# Nanobody substitutions against an HxlR family regulator

The target is a bacterial transcriptional regulator of the HxlR family.

Target sequence: MKKQRKPSDFCCPVELTLNVIGGKWKSVILFYLINKGTLRFNEFRRLMPRITLQMLTNQLRELEVDGVVHREVYPQVPPKVEYSLTPFGKSLEPIILLMLEWGRRHEKRLLAGTGEGAEAPLEEMGAPVEVPVRPPRRAYPGRA

Starting nanobody, numbered sequentially rather than by an antibody scheme: EVQLVESGGGLVQAGGSLRLSCVASGILLKDFINAWYRQPPGNERDWVATISRNVSVYADSVKGRFTVSRDNAKNTLYLQMNSLEPEDTATYYCWDYKHKIWGQGTLVTVSS

The two are predicted to dock like this:
């Protein structure tokens, strides 16, 4: 019942935004659509290997229902399904870019608290960590 | 060969202007996320500006003074820097998020 909410259900406009892009995966999906362009379902799975098939399906469906993502089906065998940003979804780009750069700028601080686990590097989750060809004289974490 | 090559750096008086260029070869910058970063002497590389399609965002320290743009026909990313201050002294790097490539940098020195 995602679309049956009343204005009084929200304490501030940030909640309206979070209702669209909130949670672990939606902003990351949007980043990849900005950074890679049009993508197929299995390309998302390769880019985000920790997302389950059911979660990715649900996230993309919700973004489609919210008018942020366009799903195009090409009638061939097997059918080709592609995902891209709608014009409305493109209006989120400044927000996603600021999230990206904030995460990258504070990467050392944020990773110091998350060193427990086998999480993929940030480059896999929305703030790419460069695999260095040669570290610069002074490295960012993930830029080295 | 895939590379990004910055140019346009140099010595400039405070209050002056420079335009940096970043020419890509072997890849296309068109419609993807590109950024400018800078590394002040003795400090870490710091974010300056990011562009995707025609949307751009800026670090607070440069907002209103710097403008990032891209010429897709020339496969070139630009940084127009106005009202330069000594604190803007750094090596400026372009960055391509899609291909995860840094340029080699161009030095900007702003004298007081």
């Amino acid at each position: 019942m995602k679309k049956q909410r009343k204005p009084s259900d929200f304490c501030c406009p940030v909640e309206l935004t979070l209702n669209v892009i909130g949670g672990k995966w939606k902003s990351v999906i949007l980043f990849y659509l900005i950074n890679k362009g049009t993508l197929r379902f299995n390309e998302f799975r390769r880019l985000m290997p920790r997302i389950t098939l059911q979660m990715l399906t649900n996230q993309l469906r919700e973004l489609e229902v919210d008018g942020v993502v366009h799903r195009e089906v090409y009638p061939q065998v097997p059918p080709k399904v592609e995902y891209s940003l709608t014009p409305f979804g493109k209006s989120l780009e400044p927000i996603i870019l600021l999230m990206l750069e904030w995460g990258r700028r504070h990467e050392k601080r944020l990773l110091a608290g998350t060193g427990e686990g086998a999480e993929a590097p940030l480059e896999e989750m929305g703030a790419p960590v460069e695999v260095p060809v040669r570290p610069p004289r002074r490295a960012y974490p993930g830029r080295a | 060969e895939v590379q990004l090559v910055e140019s346009g750096g140099g010595l400039v008086q405070a209050g002056g202007s420079l335009r940096l260029s970043c020419v890509a070869s072997g890849i296309l910058l068109k419609d993807f996320i590109n950024a400018w970063y800078r590394q002040p002497p003795g400090n870490e590389r710091d974010w300056v500006a990011t562009i995707s399609r025609n949307v751009s965002v800026y670090a607070d320290s440069v907002k209103g003074r710097f403008t990032v743009s891209r010429d897709n026909a020339k496969n070139t990313l630009y940084l127009q820097m106005n009202s330069l201050e000594p604190e803007d002294t750094a090596t400026y790097y372009c960055w391509d998020y899609k291909h995860k490539i840094w340029g080699q940098g161009t030095l900007v020195t702003v004298s007081s």

Nothing here is measured; all structures and effects on binding are a model's predictions.

## The CDR loops and binder position 97

The first mutant combines I33V, S52A, V57I and Y97F, and ranks far worse than the starting design. In the starting binder, I33 of CDR1 lies against target F31, I34, N35 and L97. In CDR2, S52 hydrogen-bonds to target E93, and V57 covers target P94, L97 and L98. Y97 of CDR3 rests on target L100, E101 and R104 and hydrogen-bonds to E101. The mutant cannot be placed reliably, so the loss cannot be traced to a particular contact.

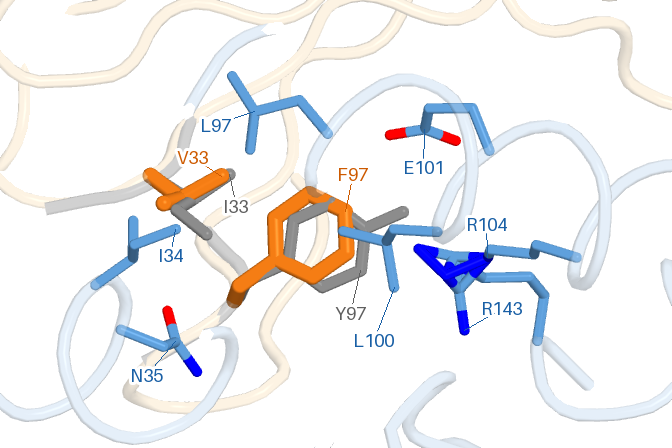
Y97F and I33V overlaid on the starting pose near target I34, N35, E101 and R104, with old side chains gray, new ones orange and target residues blue. Here and below, any dashes link polar atoms that lie close in one sampled model; the text counts only contacts that most of the models share.

Making D31E, F32L, A35V and Y97I in the starting design is predicted to diminish binding greatly. Binder D31 and A35 originally just graze target I34 and E101, respectively, while binder F32 leans on target N35 and K36. Isoleucine at 97 has neither tyrosine's ring nor its hydroxyl, a plausible cost, but the mutant's pose is uncertain and any of the substitutions could contribute.

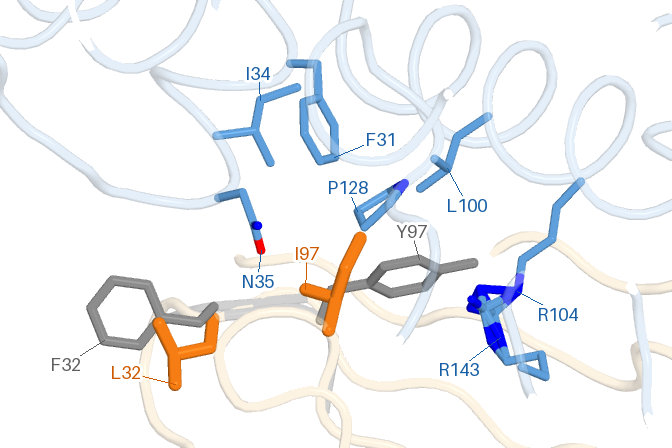
Y97I and F32L overlaid on the starting pose, with target F31, N35, L100 and R104.

D31E, I33L, W95R and Y97N together give another large predicted loss. In the starting design, binder W95 and Y97 both lie against target R104. Arginine at 95 would bring a positive charge toward that target arginine, and asparagine at 97 removes another ring. Leucine also reshapes the binder's hydrophobic contact at 33. With no dependable pose, these remain possible causes.

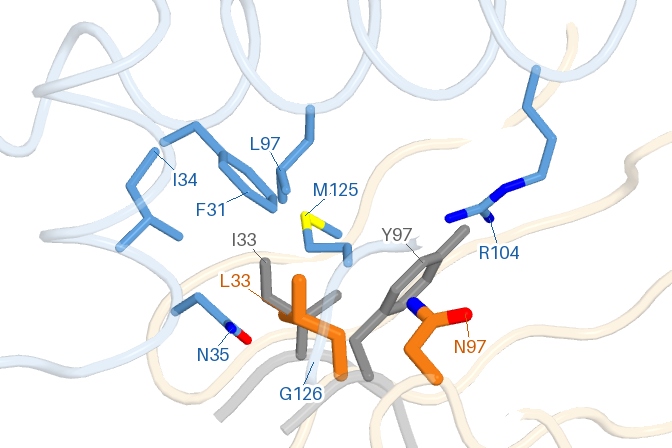
Y97N and I33L with target F31, I34, N35, L97 and R104.

Y97S alone is a poorer predicted binder than the starting design. Serine keeps a hydroxyl but is probably too short to span target L100, E101 and R104 as tyrosine does. This single substitution leaves the binder's placement uncertain, suggesting that the ring helps seat CDR3.

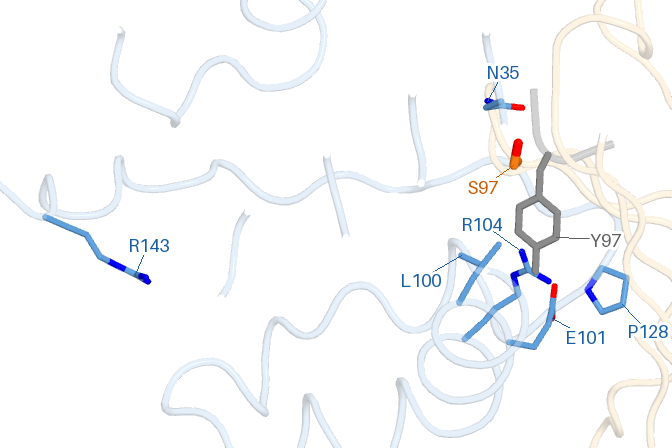
Y97S with target N35, L100, E101 and R104.

## CDR2 and CDR3 along the target helices

The mutant with N54H, Y97W and K98Y ranks better and becomes the best design so far. Binder W97 keeps tyrosine's contacts, including a hydrogen bond to target E101, and also reaches target L122. Tryptophan plausibly suits this site because it offers a broader ring and can still donate a hydrogen bond. Binder Y98 settles against target N35 and K36, which lysine only brushed. Binder H54 meets target K90 and hydrogen-bonds to target E93, where asparagine had no lasting contact.

As the pose shifts, the backbone of binder I33 gains a hydrogen bond to target N35, and binder R53 no longer sits near the like charge of target K90. The gain cannot be assigned to any one substitution.

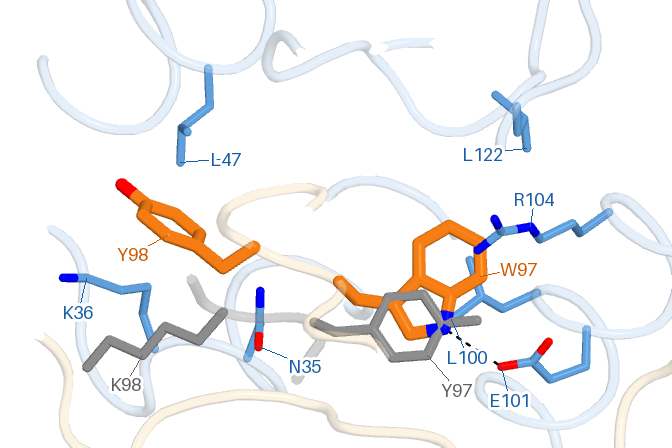
Y97W and K98Y with target N35, K36, L100, E101, R104 and L122.

Applied to this new design, F32Y, V55I, V57W and W97Y are predicted to be severely damaging. Beforehand, binder F32 contacts target N35, binder V55 sits on target E93 and P94, and binder V57 fits against target P94, L97 and L98. Tryptophan at 57 may be too bulky for that patch, although the mutant has no reliable pose to show it. Tyrosine at 97 supports an interface in the starting design, so that reversion seems an incomplete explanation.

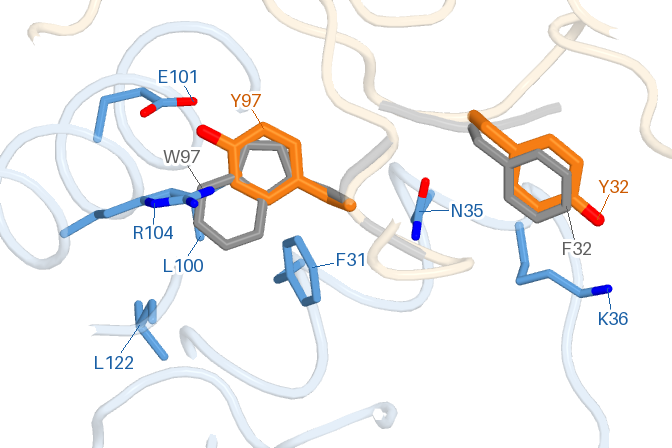
W97Y and F32Y overlaid on the earlier pose, with target N35, K36, L100, E101 and R104.

V55S by itself is predicted to boost binding and is carried forward. In a shifted pose, serine stays against target P94 but gives up valine's packing on target E93. A small polar group may be more comfortable beside that carboxylate, though the contacts alone do not explain the gain.

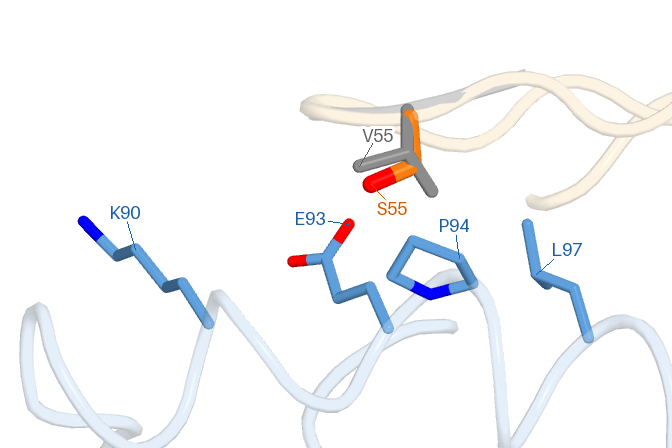
V55S with target K90, E93, P94 and L97, the old binder overlaid on the new pose.

## Around target N35 and E93

F32Y, I33T and S52H together rank far below the best design so far. Binder F32 only skims target N35 by now, but binder I33 nestles among target F31, I34, N35, L97 and L100. Threonine would put a hydroxyl into that mostly hydrophobic patch. Histidine may crowd the space where binder S52 hydrogen-bonds to target E93 and touches target L97. Neither idea can be checked, since the mutant's placement is unresolved.

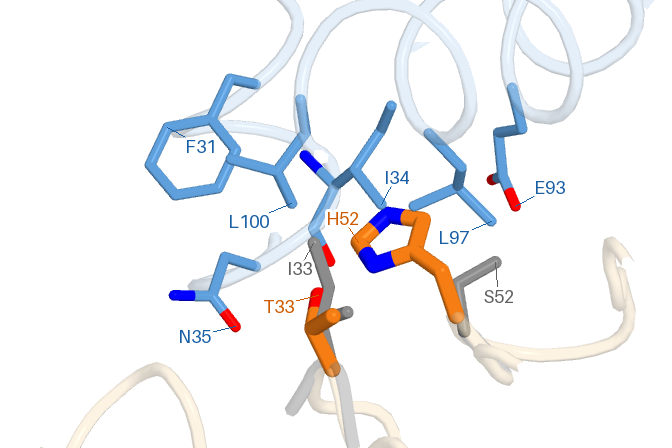
I33T and S52H overlaid on the earlier pose, with target F31, I34, E93, L97 and L100.

S52G is predicted to be tolerated, ranking about level, and is not adopted at this step. Glycine loses serine's hydrogen bond to target E93 and most of its contact with target L97. The pose adjusts, however: binder R53 hydrogen-bonds to the backbone of target I34, and the backbones of binder R53 and S55 bond to target E93. These gains seem to offset the losses.

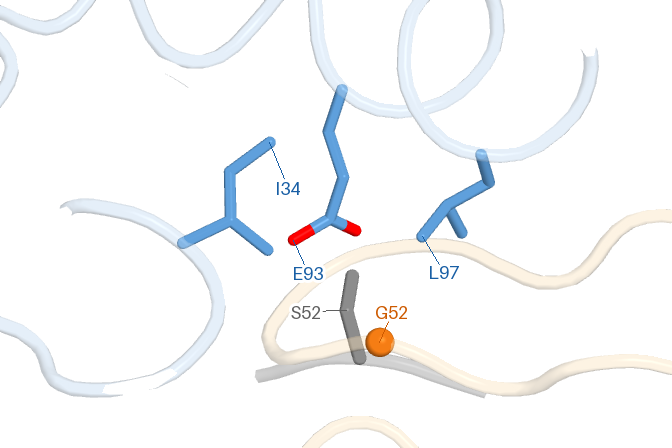
S52G with target I34, E93 and L97.

Combining D31G, F32L, S52G and Y98L brings a predicted gain, and all four are kept. Binder L98 retains tyrosine's contacts with target N35 and K36 and adds target Y32, whose ring is a natural partner for leucine. Binder L32 sits more firmly on target N35 than phenylalanine did, while binder G31 and G52 make only glancing contact.

In the shifted pose, binder R53 hydrogen-bonds to the backbones of target I34 and N35, and through its own backbone to target E93. Binder H54 no longer packs against E93. Since S52G alone is neutral, the benefit probably involves the other substitutions.

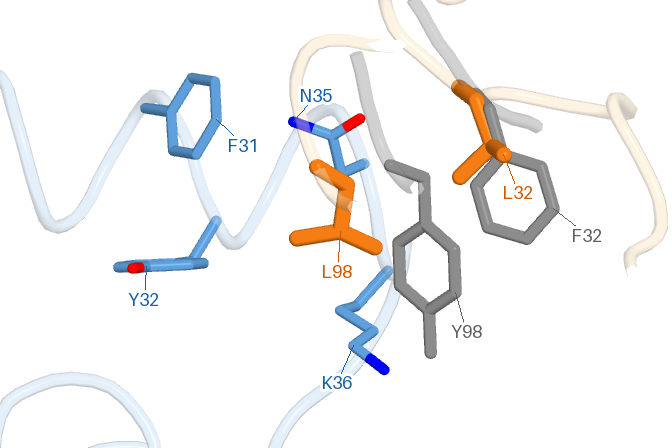
Y98L and F32L with target F31, Y32, N35 and K36.

A mutant carrying L32I, I33T, R53E and S55I is a much poorer predicted binder than the best design so far. Glutamate at binder 53 cannot donate arginine's hydrogen bonds to the target backbone, and it may repel target E93. Isoleucine at 55 removes a hydroxyl that now bonds to E93. The binder's packing on target N35 through L32, and on the hydrophobic patch through I33, could also suffer. No trustworthy pose emerges to separate these effects.

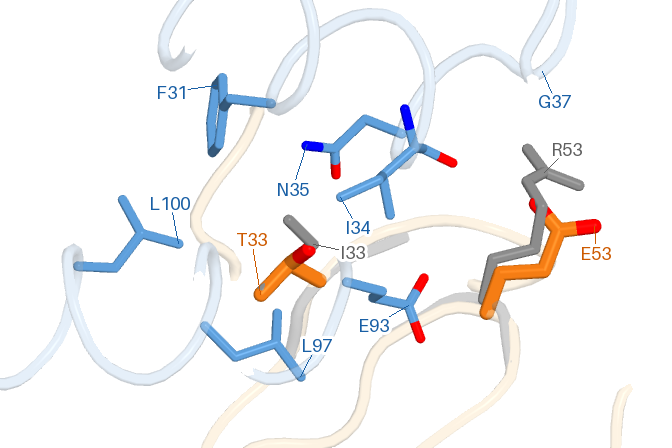
I33T and R53E overlaid on the earlier pose, with target F31, I34, N35, E93 and L97.

L98G on its own causes a large predicted loss. Binder L98 spans target Y32, N35 and K36, whereas glycine scarcely reaches N35. The pose moves and other contacts go: binder L32 parts from target N35, binder I33 from target L100, and binder W97 from target F31. The side chain at 98 thus appears to brace both CDR1 and CDR3.

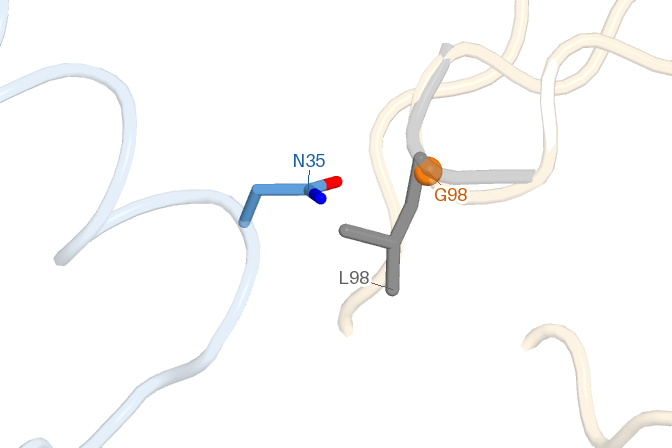
L98G beside target N35, the old binder overlaid on the new pose.

## CDR1 and neighbouring CDR3

Together, L28D, L29I, K30D and N34L are predicted to be advantageous, and the mutant becomes the best design so far. None of the replaced binder residues has a persistent target contact, and afterwards only D30 brushes target N35. The pose shifts, but direct contacts do not explain the result. A change in loop shape or overall charge is possible.

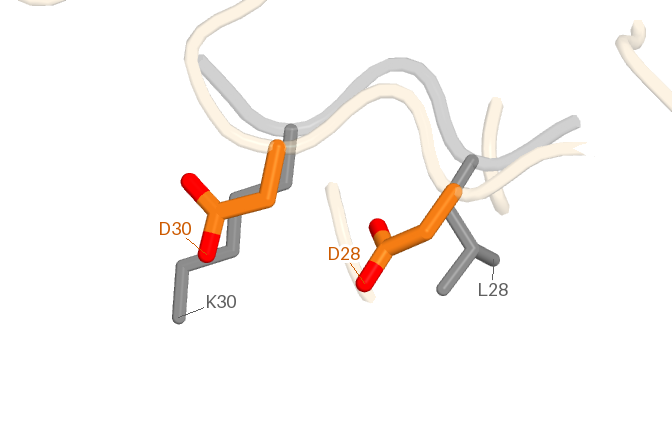
K30D and L28D, with no target residue near enough to be drawn.

I33V leaves predicted binding about unchanged, so isoleucine stays. Valine loses touch with target L100 but keeps target F31, I34, N35 and L97, along with the backbone hydrogen bond to N35. A smaller branched hydrophobic residue seems sufficient. This hints that I33V was not the main problem in the first mutant, though the surrounding sequence differs.

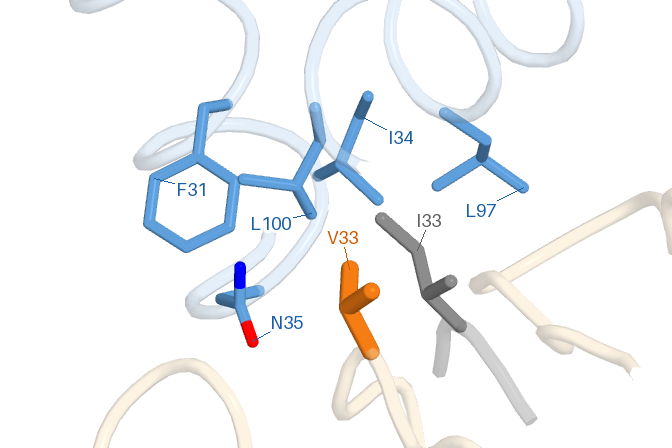
I33V with target F31, I34, N35, L97 and L100.

With D30E, L32M, W97L and L98K, the binder ranks far worse than the best design so far. Binder D30 and L32 touch only target N35, whereas binder W97 covers target F31, L100, E101 and R104. Leucine at 97 cannot supply the side-chain hydrogen bond to E101, and lysine at 98 would place a positive charge near target K36. The CDR3 substitutions are plausible causes, but neither is isolated and the pose is undetermined.

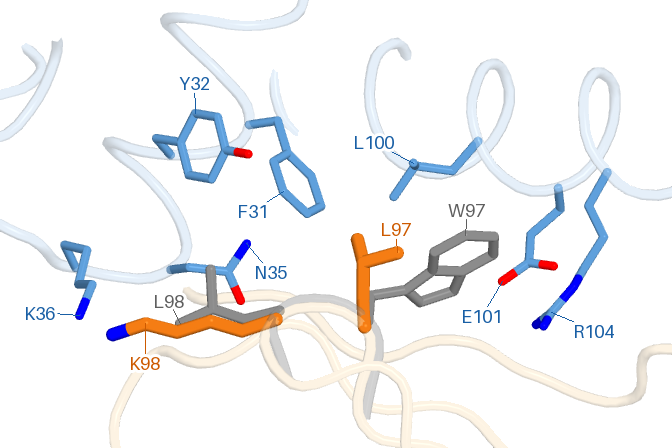
W97L and L98K overlaid on the earlier pose, with target F31, Y32, K36, E101 and R104.

## The whole interface

The best design overall carries L28D, L29I, K30D, D31G, F32L, N34L, S52G, N54H, V55S, Y97W and K98L. It ranks far better than the starting design, and its interface is predicted with confidence.

Final sequence: EVQLVESGGGLVQAGGSLRLSCVASGIDIDGLILAWYRQPPGNERDWVATIGRHSSVYADSVKGRFTVSRDNAKNTLYLQMNSLEPEDTATYYCWDWLHKIWGQGTLVTVSS

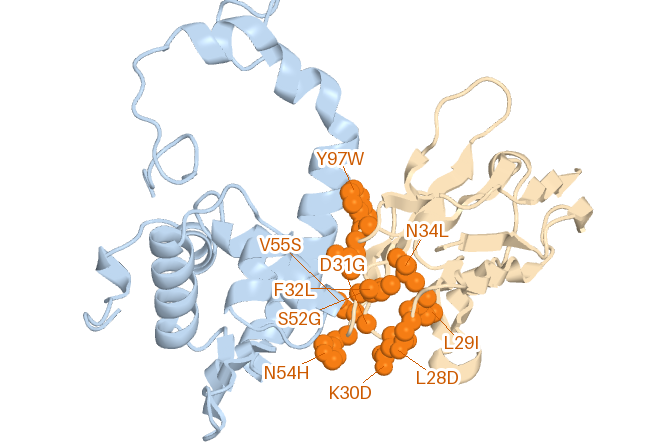
The final complex, with the target pale blue, the binder pale orange and side chains that differ from the start as orange spheres.

The predictions favor a large aromatic hydrogen-bond donor at binder 97, with tryptophan covering target F31, L100 and R104 while bonding to E101. Binder 98 needs enough side chain to lie across target Y32, N35 and K36, as leucine does. At binder 33, either isoleucine or valine suits the hydrophobic patch around target F31, I34 and L97.

In CDR2, the favored arrangement has serine or glycine at 52, serine at 55 and histidine at 54, gathered around target E93. Binder R53 bonds to the backbones of target I34 and N35, and binder V57 covers target P94, L97 and L98. Binder Y37, W47, T50, W95 and W102 complete the modelled surface from target L97 to R104, though none is varied alone.

The clearest things to avoid are serine at binder 97 and glycine at 98, each predicted to diminish binding by itself. With less certainty, because they appear only in combinations, the predictions also disfavor threonine at 33, bulkier residues at 52, 55 and 57, and charges that match nearby target residues at 53, 95 and 98.